The target is a cytoplasmic protein from Enterobacterales.

Target sequence: MNIWLVSWQTDAGSNTYEYHALLKGTDCALAEPACERMGTTWWPEAQPVSSEGCYWQFTRGQVWLKSLFLLDGQQGKTLSDLGVFDEWTISGTPDAPVICDNGGSRWEDHRN

Starting nanobody, numbered sequentially along the chain: EVQLVESGGGLVQAGGSLRLSCVASGITLGNHVMAWYRQPPGNERDWVATILVLRTSYADSVKGRFTVSRDNAKNTLYLQMNSLEPEDTATYYCWDPASEIWGQGTLVTVSS

Folding the sequences together gives this model.
Amino acid sequence: MNIWLVSWQTDAGSNTYEYHALLKGTDCALAEPACERMGTTWWPEAQPVSSEGCYWQFTRGQVWLKSLFLLDGQQGKTLSDLGVFDEWTISGTPDAPVICDNGGSRWEDHRN
Amino acid sequence: EVQLVESGGGLVQAGGSLRLSCVASGITLGNHVMAWYRQPPGNERDWVATILVLRTSYADSVKGRFTVSRDNAKNTLYLQMNSLEPEDTATYYCWDPASEIWGQGTLVTVSS
């Protein structure tokens, strides 16, 4: 099981937010495709107006990936045990990554 | 404090090659999303390429000719530019989305 600490920034109107979460999965090849899917579906009611690698512009605002840090086993356990991060399990394929919470709800279902 | 310093620009004939470097200080690049942008004379800054951990992406105008890479031991981002065209003439900037820091830029002039 691999665990990443993923960090995002989003600006919408006058509001700026950072979002930090744990991604988990057995296939390292899915981490970057999953981040791309998360970025393109940040606001489910809209498509990105443009994209520049890991930066997505929407009519509502913009979002970008700041970092994707692969954690070692001790780091992953420690951060997960704190219980303060959202945790997402990645599966599927690089062309169709699936991102779900511990209850099986999809990332896209949480975007509102 | 975070600094990004580009180098490697110069005058080159069409069809030639250049390698640009971006040396970072005050941060460790290994987990960061990094990007190259360029500003042609009298025009807006355009996205060129982005690198995450393993995945790279490119603007359509440079695909197949440009390659972005990173050397974590030297804390340096590279842009290898091959088959240069006069339309590639611009000031090239490296960008760190996490710190929101731009480099000072390095000028590339491609003569026909």

All structures and effects described here are computed predictions about the interface, not measurements.

The nanobody's S57, in CDR2, only grazes the target's G53. What does S57K do?

Prediction: The substitution stabilizes the complex, and this variant becomes the best design so far. K57 forms a salt bridge with the target's E36, lies against G53 and hydrogen-bonds to its backbone. Lysine's reach probably helps, although CDR1 gives up two backbone hydrogen bonds.

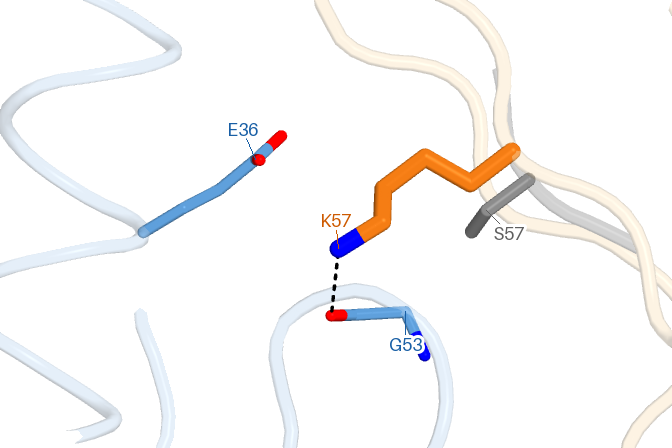
S57K beside the target's E36 and G53, with the old side chain gray, the new one orange and target residues blue. These views use one predicted model apiece and draw its polar contacts as dashes; a bond that most other predictions lack is treated as absent in the text.

Also in CDR2, L52 rests against the target's E32 and C54, while V53 makes a backbone hydrogen bond to E32. How does L52R/V53F fare?

Prediction: The pair strongly destabilizes the complex, leaving no reliable binding pose. Two larger side chains may crowd this patch, but their effects cannot be separated.

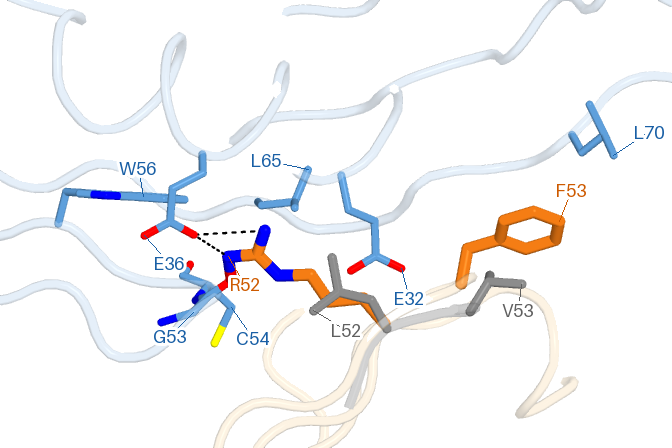
L52R/V53F near the target's E32, C54 and L65.

In CDR1, N31 leans on the target's F69. What happens when N31G removes its side chain?

Prediction: The complex is stabilized, and G31 joins K57 in the best design so far. The backbone hydrogen bonds from position 31 to the target's L68 and from V33 to the target's K66 return, and the binder's H32 takes over the contact with F69. Glycine probably lets the loop settle against the target's strand.

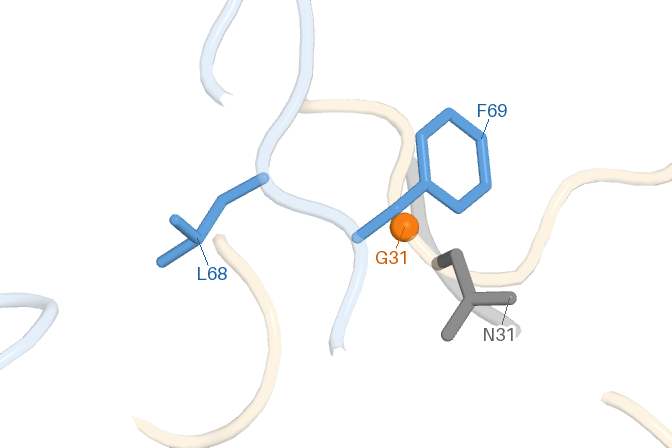
N31G with the target's L68 and F69.

The binder's V33 touches the target's L65 and K66 and pairs with the K66 backbone. What follows from V33T, similar in shape but polar?

Prediction: A large destabilization follows. T33 keeps the backbone pairing and adds a hydrogen bond to the L65 backbone, but the nonpolar contacts disappear. The new bond apparently cannot repay their loss.

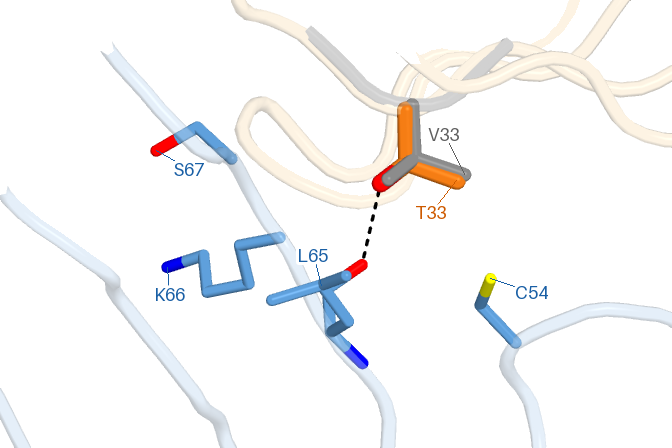
V33T among the target's C54, L65 and K66.

The binder's L52 now sits against the target's E32, C54 and L65. What is the effect of L52Y?

Prediction: Tyrosine greatly destabilizes the complex, and no dependable pose emerges. A rigid ring may be too bulky for the space that leucine fills.

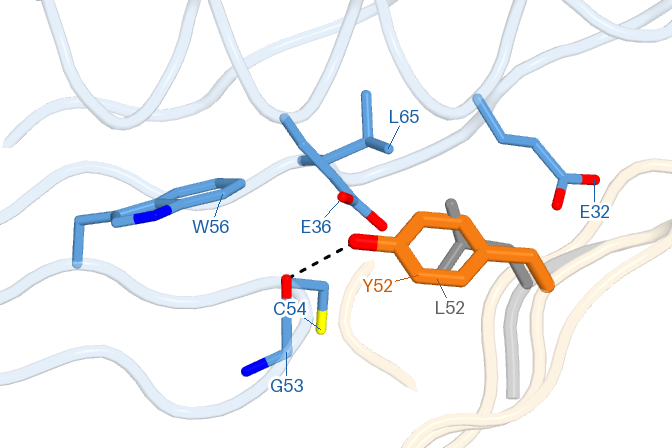
L52Y near the target's E32, C54 and L65.

T50, in the binder's CDR2, lies against the target's G53. How does the complex respond to T50E?

Prediction: It is sharply destabilized, with no trustworthy placement of the nanobody. Glycine has no side chain, so position 50 faces the target's backbone, probably with little room for a longer residue. Repulsion from the target's nearby E52 could add to the cost.

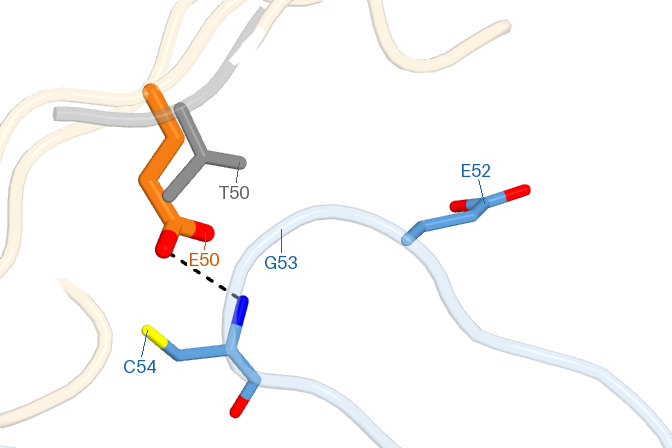
T50E facing the target's E52, G53 and C54.

The binder's G31 makes a backbone hydrogen bond with the target's L68, next to F69. What does G31Y bring?

Prediction: It destabilizes the complex considerably. Y31 only brushes L68, the backbone bond is gone, and the binder's H32 and V33 lose side-chain contact with the target's F69 and K66. The ring seems to push CDR1 out of position.

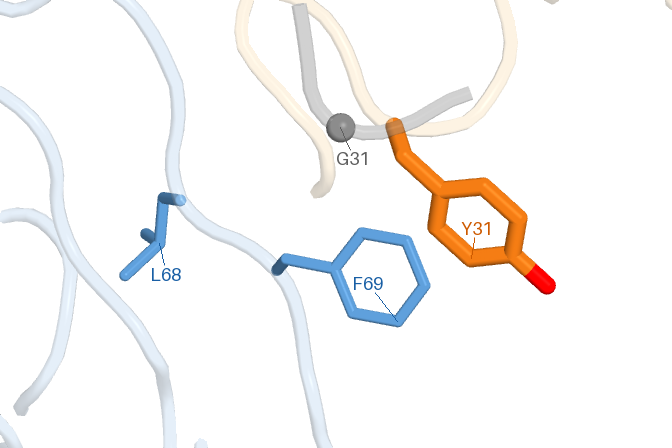
G31Y beside the target's L68 and F69.

G31L puts an aliphatic side chain on that same glycine, the backbone partner of the target's L68. What is the result?

Prediction: Again the complex is heavily destabilized. L31 reaches the target's F69, but both its own backbone bond to L68 and that of V33 to K66 are lost. Backbone pairing appears to be worth more here than an added hydrophobic contact.

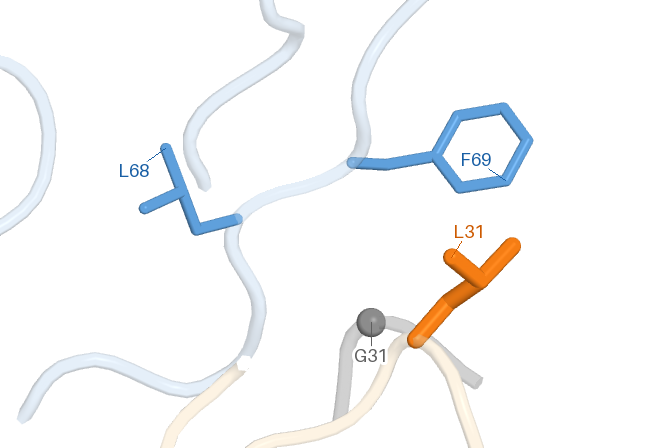
G31L with the target's L68 and F69.

The binder's V53 makes only glancing contact with the target's E32 and L68. What does V53K change?

Prediction: The complex is greatly destabilized. K53 makes a backbone hydrogen bond to E32 but no salt bridge, and the binder's H32 leaves the target's F69. Several contacts are gained elsewhere, so these changes do not readily explain the size of the effect.

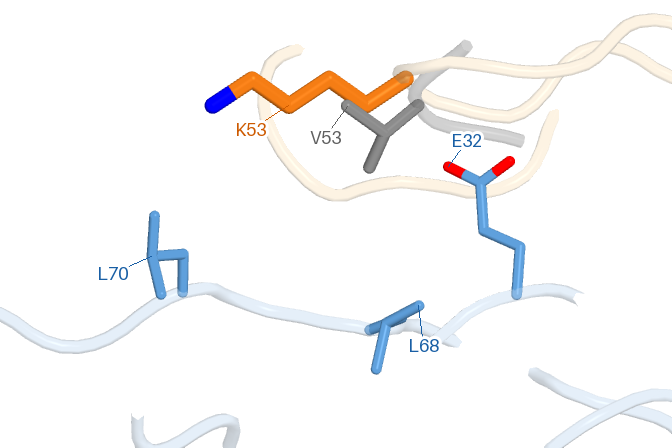
V53K near the target's E32, L68 and L70.

Back at the binder's T50, against the target's G53, how does the uncharged, hydrophobic T50I do?

Prediction: Isoleucine severely destabilizes the complex, and the pose becomes uncertain. Charge therefore cannot be the whole story at this position. Even a modest increase in size, or the loss of the hydroxyl, may be too much.

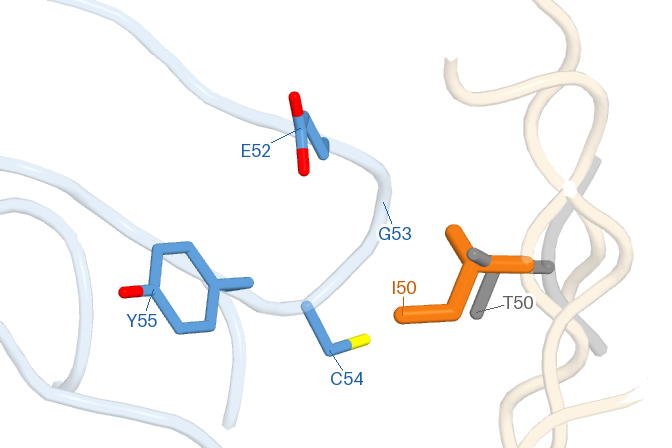
T50I overlaid on the earlier design's pose, near the target's E52, G53 and C54.

V33S shortens the CDR1 valine that contacts the target's L65 and K66. Where does that leave the complex?

Prediction: It is destabilized, though less than with threonine. S33 keeps the backbone pairing, touches the target's C54 and hydrogen-bonds to the backbones of L65 and K66. Both hydroxyl substitutions add hydrogen bonds and still fall short, suggesting that this site prefers a nonpolar side chain.

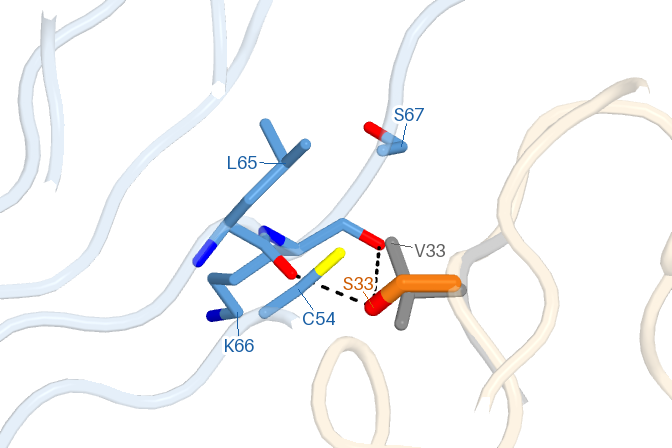
V33S among the target's C54, L65 and K66.

T50D/L52R introduces opposite charges where the binder's T50 meets the target's G53 and its L52 meets E32, C54 and L65. What comes of it?

Prediction: The destabilization is large, and no credible pose is found. Neither substitution can be blamed alone, but placing charges in closely fitted sites is likely to be costly, even with acidic target residues near the arginine.

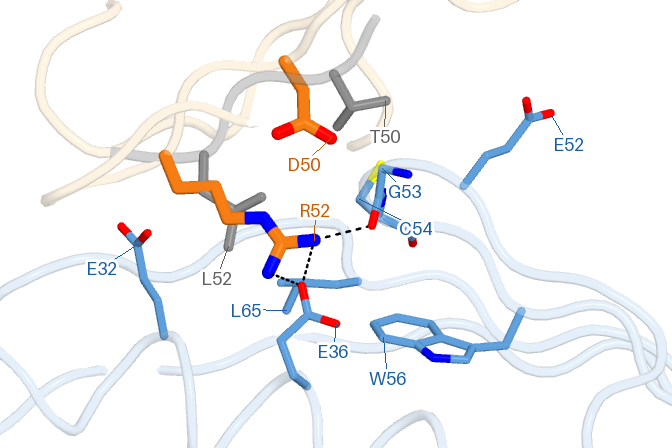
T50D/L52R near the target's E32, E52, G53 and C54.

What about T50H, which sets a polar ring in place of the threonine touching the target's G53?

Prediction: This too strongly destabilizes the complex and leaves its arrangement unresolved. Acidic, hydrophobic and aromatic replacements all fare poorly, which points to a close fit that threonine satisfies.

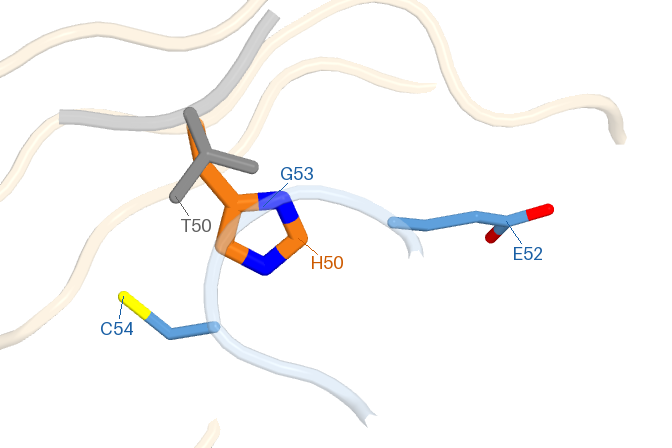
T50H facing the target's E52, G53 and C54.

The binder's R55 contacts the target's E32 and P33, bonds to E32 through its backbone and forms a salt bridge with E36. In CDR3, P97 just skims the target's W64, L65 and K66. What does R55S/P97A do?

Prediction: Together the substitutions greatly stabilize the complex, giving a new best design so far. S55 gives up the salt bridge but keeps the backbone bond and adds another hydrogen bond to E32. A97 makes a backbone hydrogen bond to W64 and nestles against K66, while the binder's W95 and E100 gain contact with W64. Smaller, less obstructive residues may let both loops seat more closely, though the credit cannot be divided.

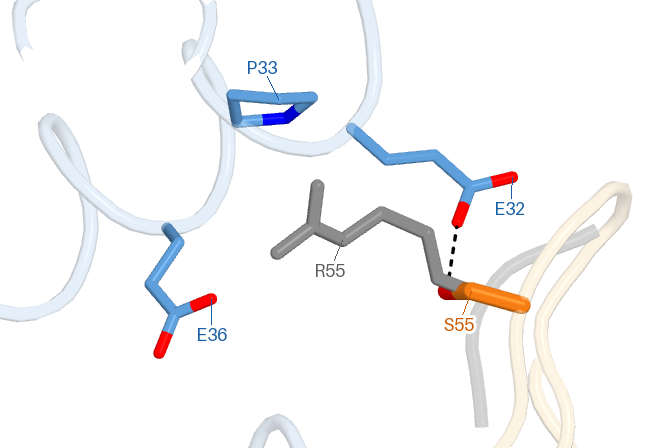
R55S with the target's E32, P33 and E36.

The binder's W95, in CDR3, lies against the target's Y55 and W64. How much does W95Y matter?

Prediction: Stability is essentially unchanged, and W95 stays. Y95 makes no lasting contact with the target, while the binder's L52 gains one with the target's L65. The tryptophan's aromatic contacts seem to be dispensable.

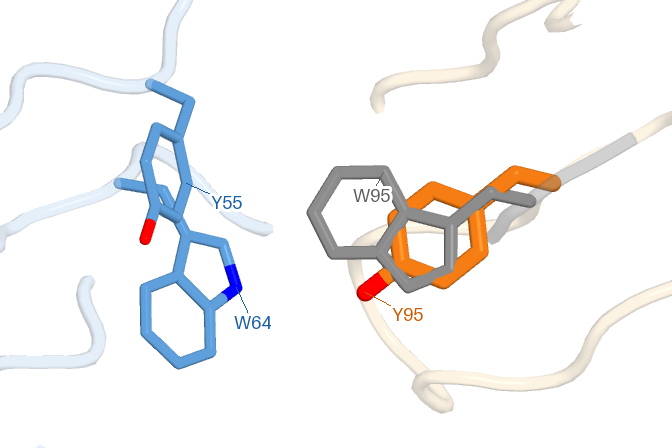
W95Y beside the target's Y55 and W64.

The binder's K57 forms a salt bridge with the target's E36 and both touches and hydrogen-bonds to G53. What happens with K57N?

Prediction: The complex is about as stable as before, so K57 is kept. N57 retains only the contact with G53, but the binder's V33 and L52 gain nonpolar contacts with the target's C54, L65 and L68. These may compensate, and the salt bridge does not appear essential in this design.

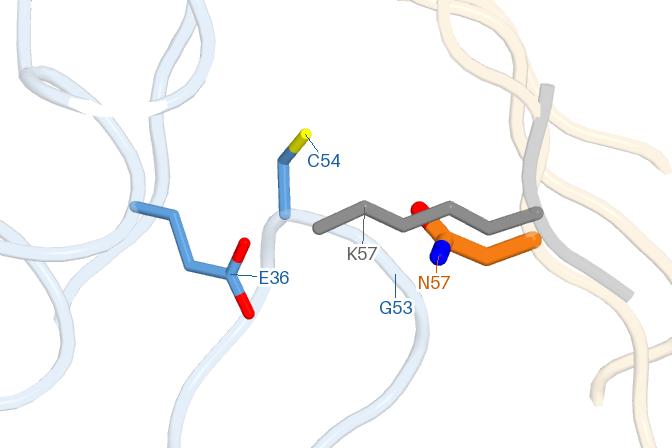
K57N near the target's E36, G53 and C54.

In CDR3, A98 touches the target's K66 and bonds to it through the backbone. What is the effect of the larger A98I?

Prediction: It destabilizes the complex substantially. I98 keeps those interactions and also reaches the target's S67 and F69, but the binder's E100 loses its salt bridge with K66, and V53 its backbone bond to the target's E32. The added bulk may disturb the fit around K66.

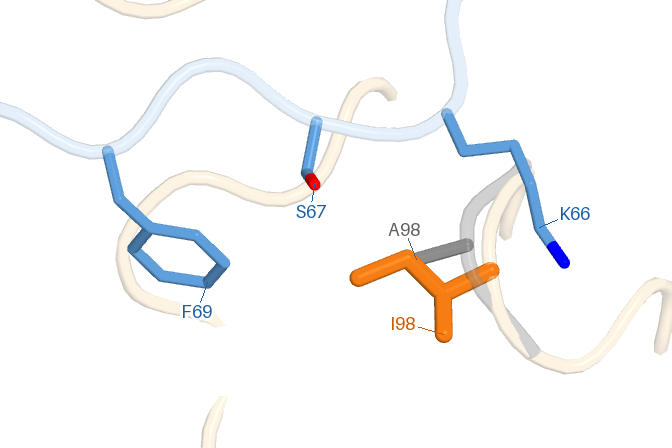
A98I against the target's K66, S67 and F69.

G31R/A98Q lengthens two small binder residues, which make backbone bonds to the target's L68 and K66 respectively. How does this variant fare?

Prediction: The complex is markedly destabilized. Both backbone bonds survive, R31 touches the target's F69, and Q98 hydrogen-bonds to its S67. However, the binder's H32 loses F69 and E100 loses the K66 salt bridge. Either substitution could be responsible, as enlarging each position alone is also unfavorable.

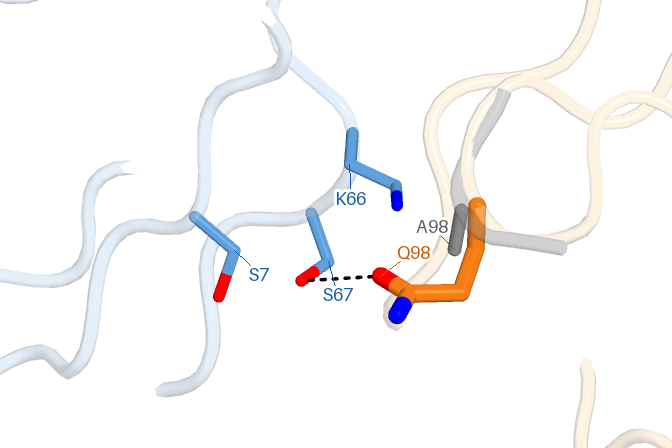
A98Q near the target's S7, K66 and S67.

The best design overall carries N31G/R55S/K57 in CDR1 and CDR2, the lysine coming from S57K, together with P97A in CDR3. Its modelled interface is confident, and it is predicted to form a far more stable complex than the starting nanobody.

Final sequence: EVQLVESGGGLVQAGGSLRLSCVASGITLGGHVMAWYRQPPGNERDWVATILVLSTKYADSVKGRFTVSRDNAKNTLYLQMNSLEPEDTATYYCWDAASEIWGQGTLVTVSS

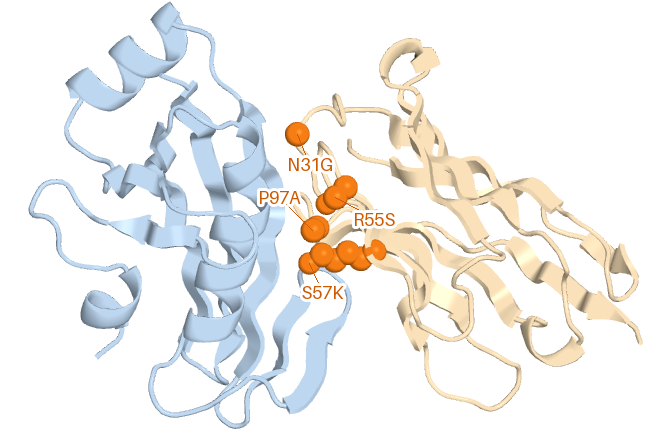
The final complex, with the target pale blue, the binder pale orange and side chains that differ from the start shown as orange spheres.

For this target, the predictions favor a binder that brings its backbone close to the strand running from W64 to F69. On the binder, that means glycine at 31, nonpolar valine at 33 and alanine at 98, with H32 against the target's F69 and E100 paired with its K66. Alanine at 97 and serine at 55 are favored as a pair, the serine joining the binder's 53–55 backbone in bonding to the target's E32.

The central patch favors the binder's T50 against the target's G53 and its L52 against E32 and C54, with valine kept at 53. Framework residues Y37 and W47 contact the target's E52 but are untested. Binder positions 57 and 95 are more forgiving: lysine is preferred to serine at 57, with asparagine about equal to lysine in the later design, and tyrosine can stand in for tryptophan at 95.

The predictions argue against larger side chains at binder positions 31, 50, 52, 53 and 98, hydroxyls at 33, and adding a charge merely because an opposite one lies nearby. Extra contacts count for little when they appear to disturb the close fit of the loops.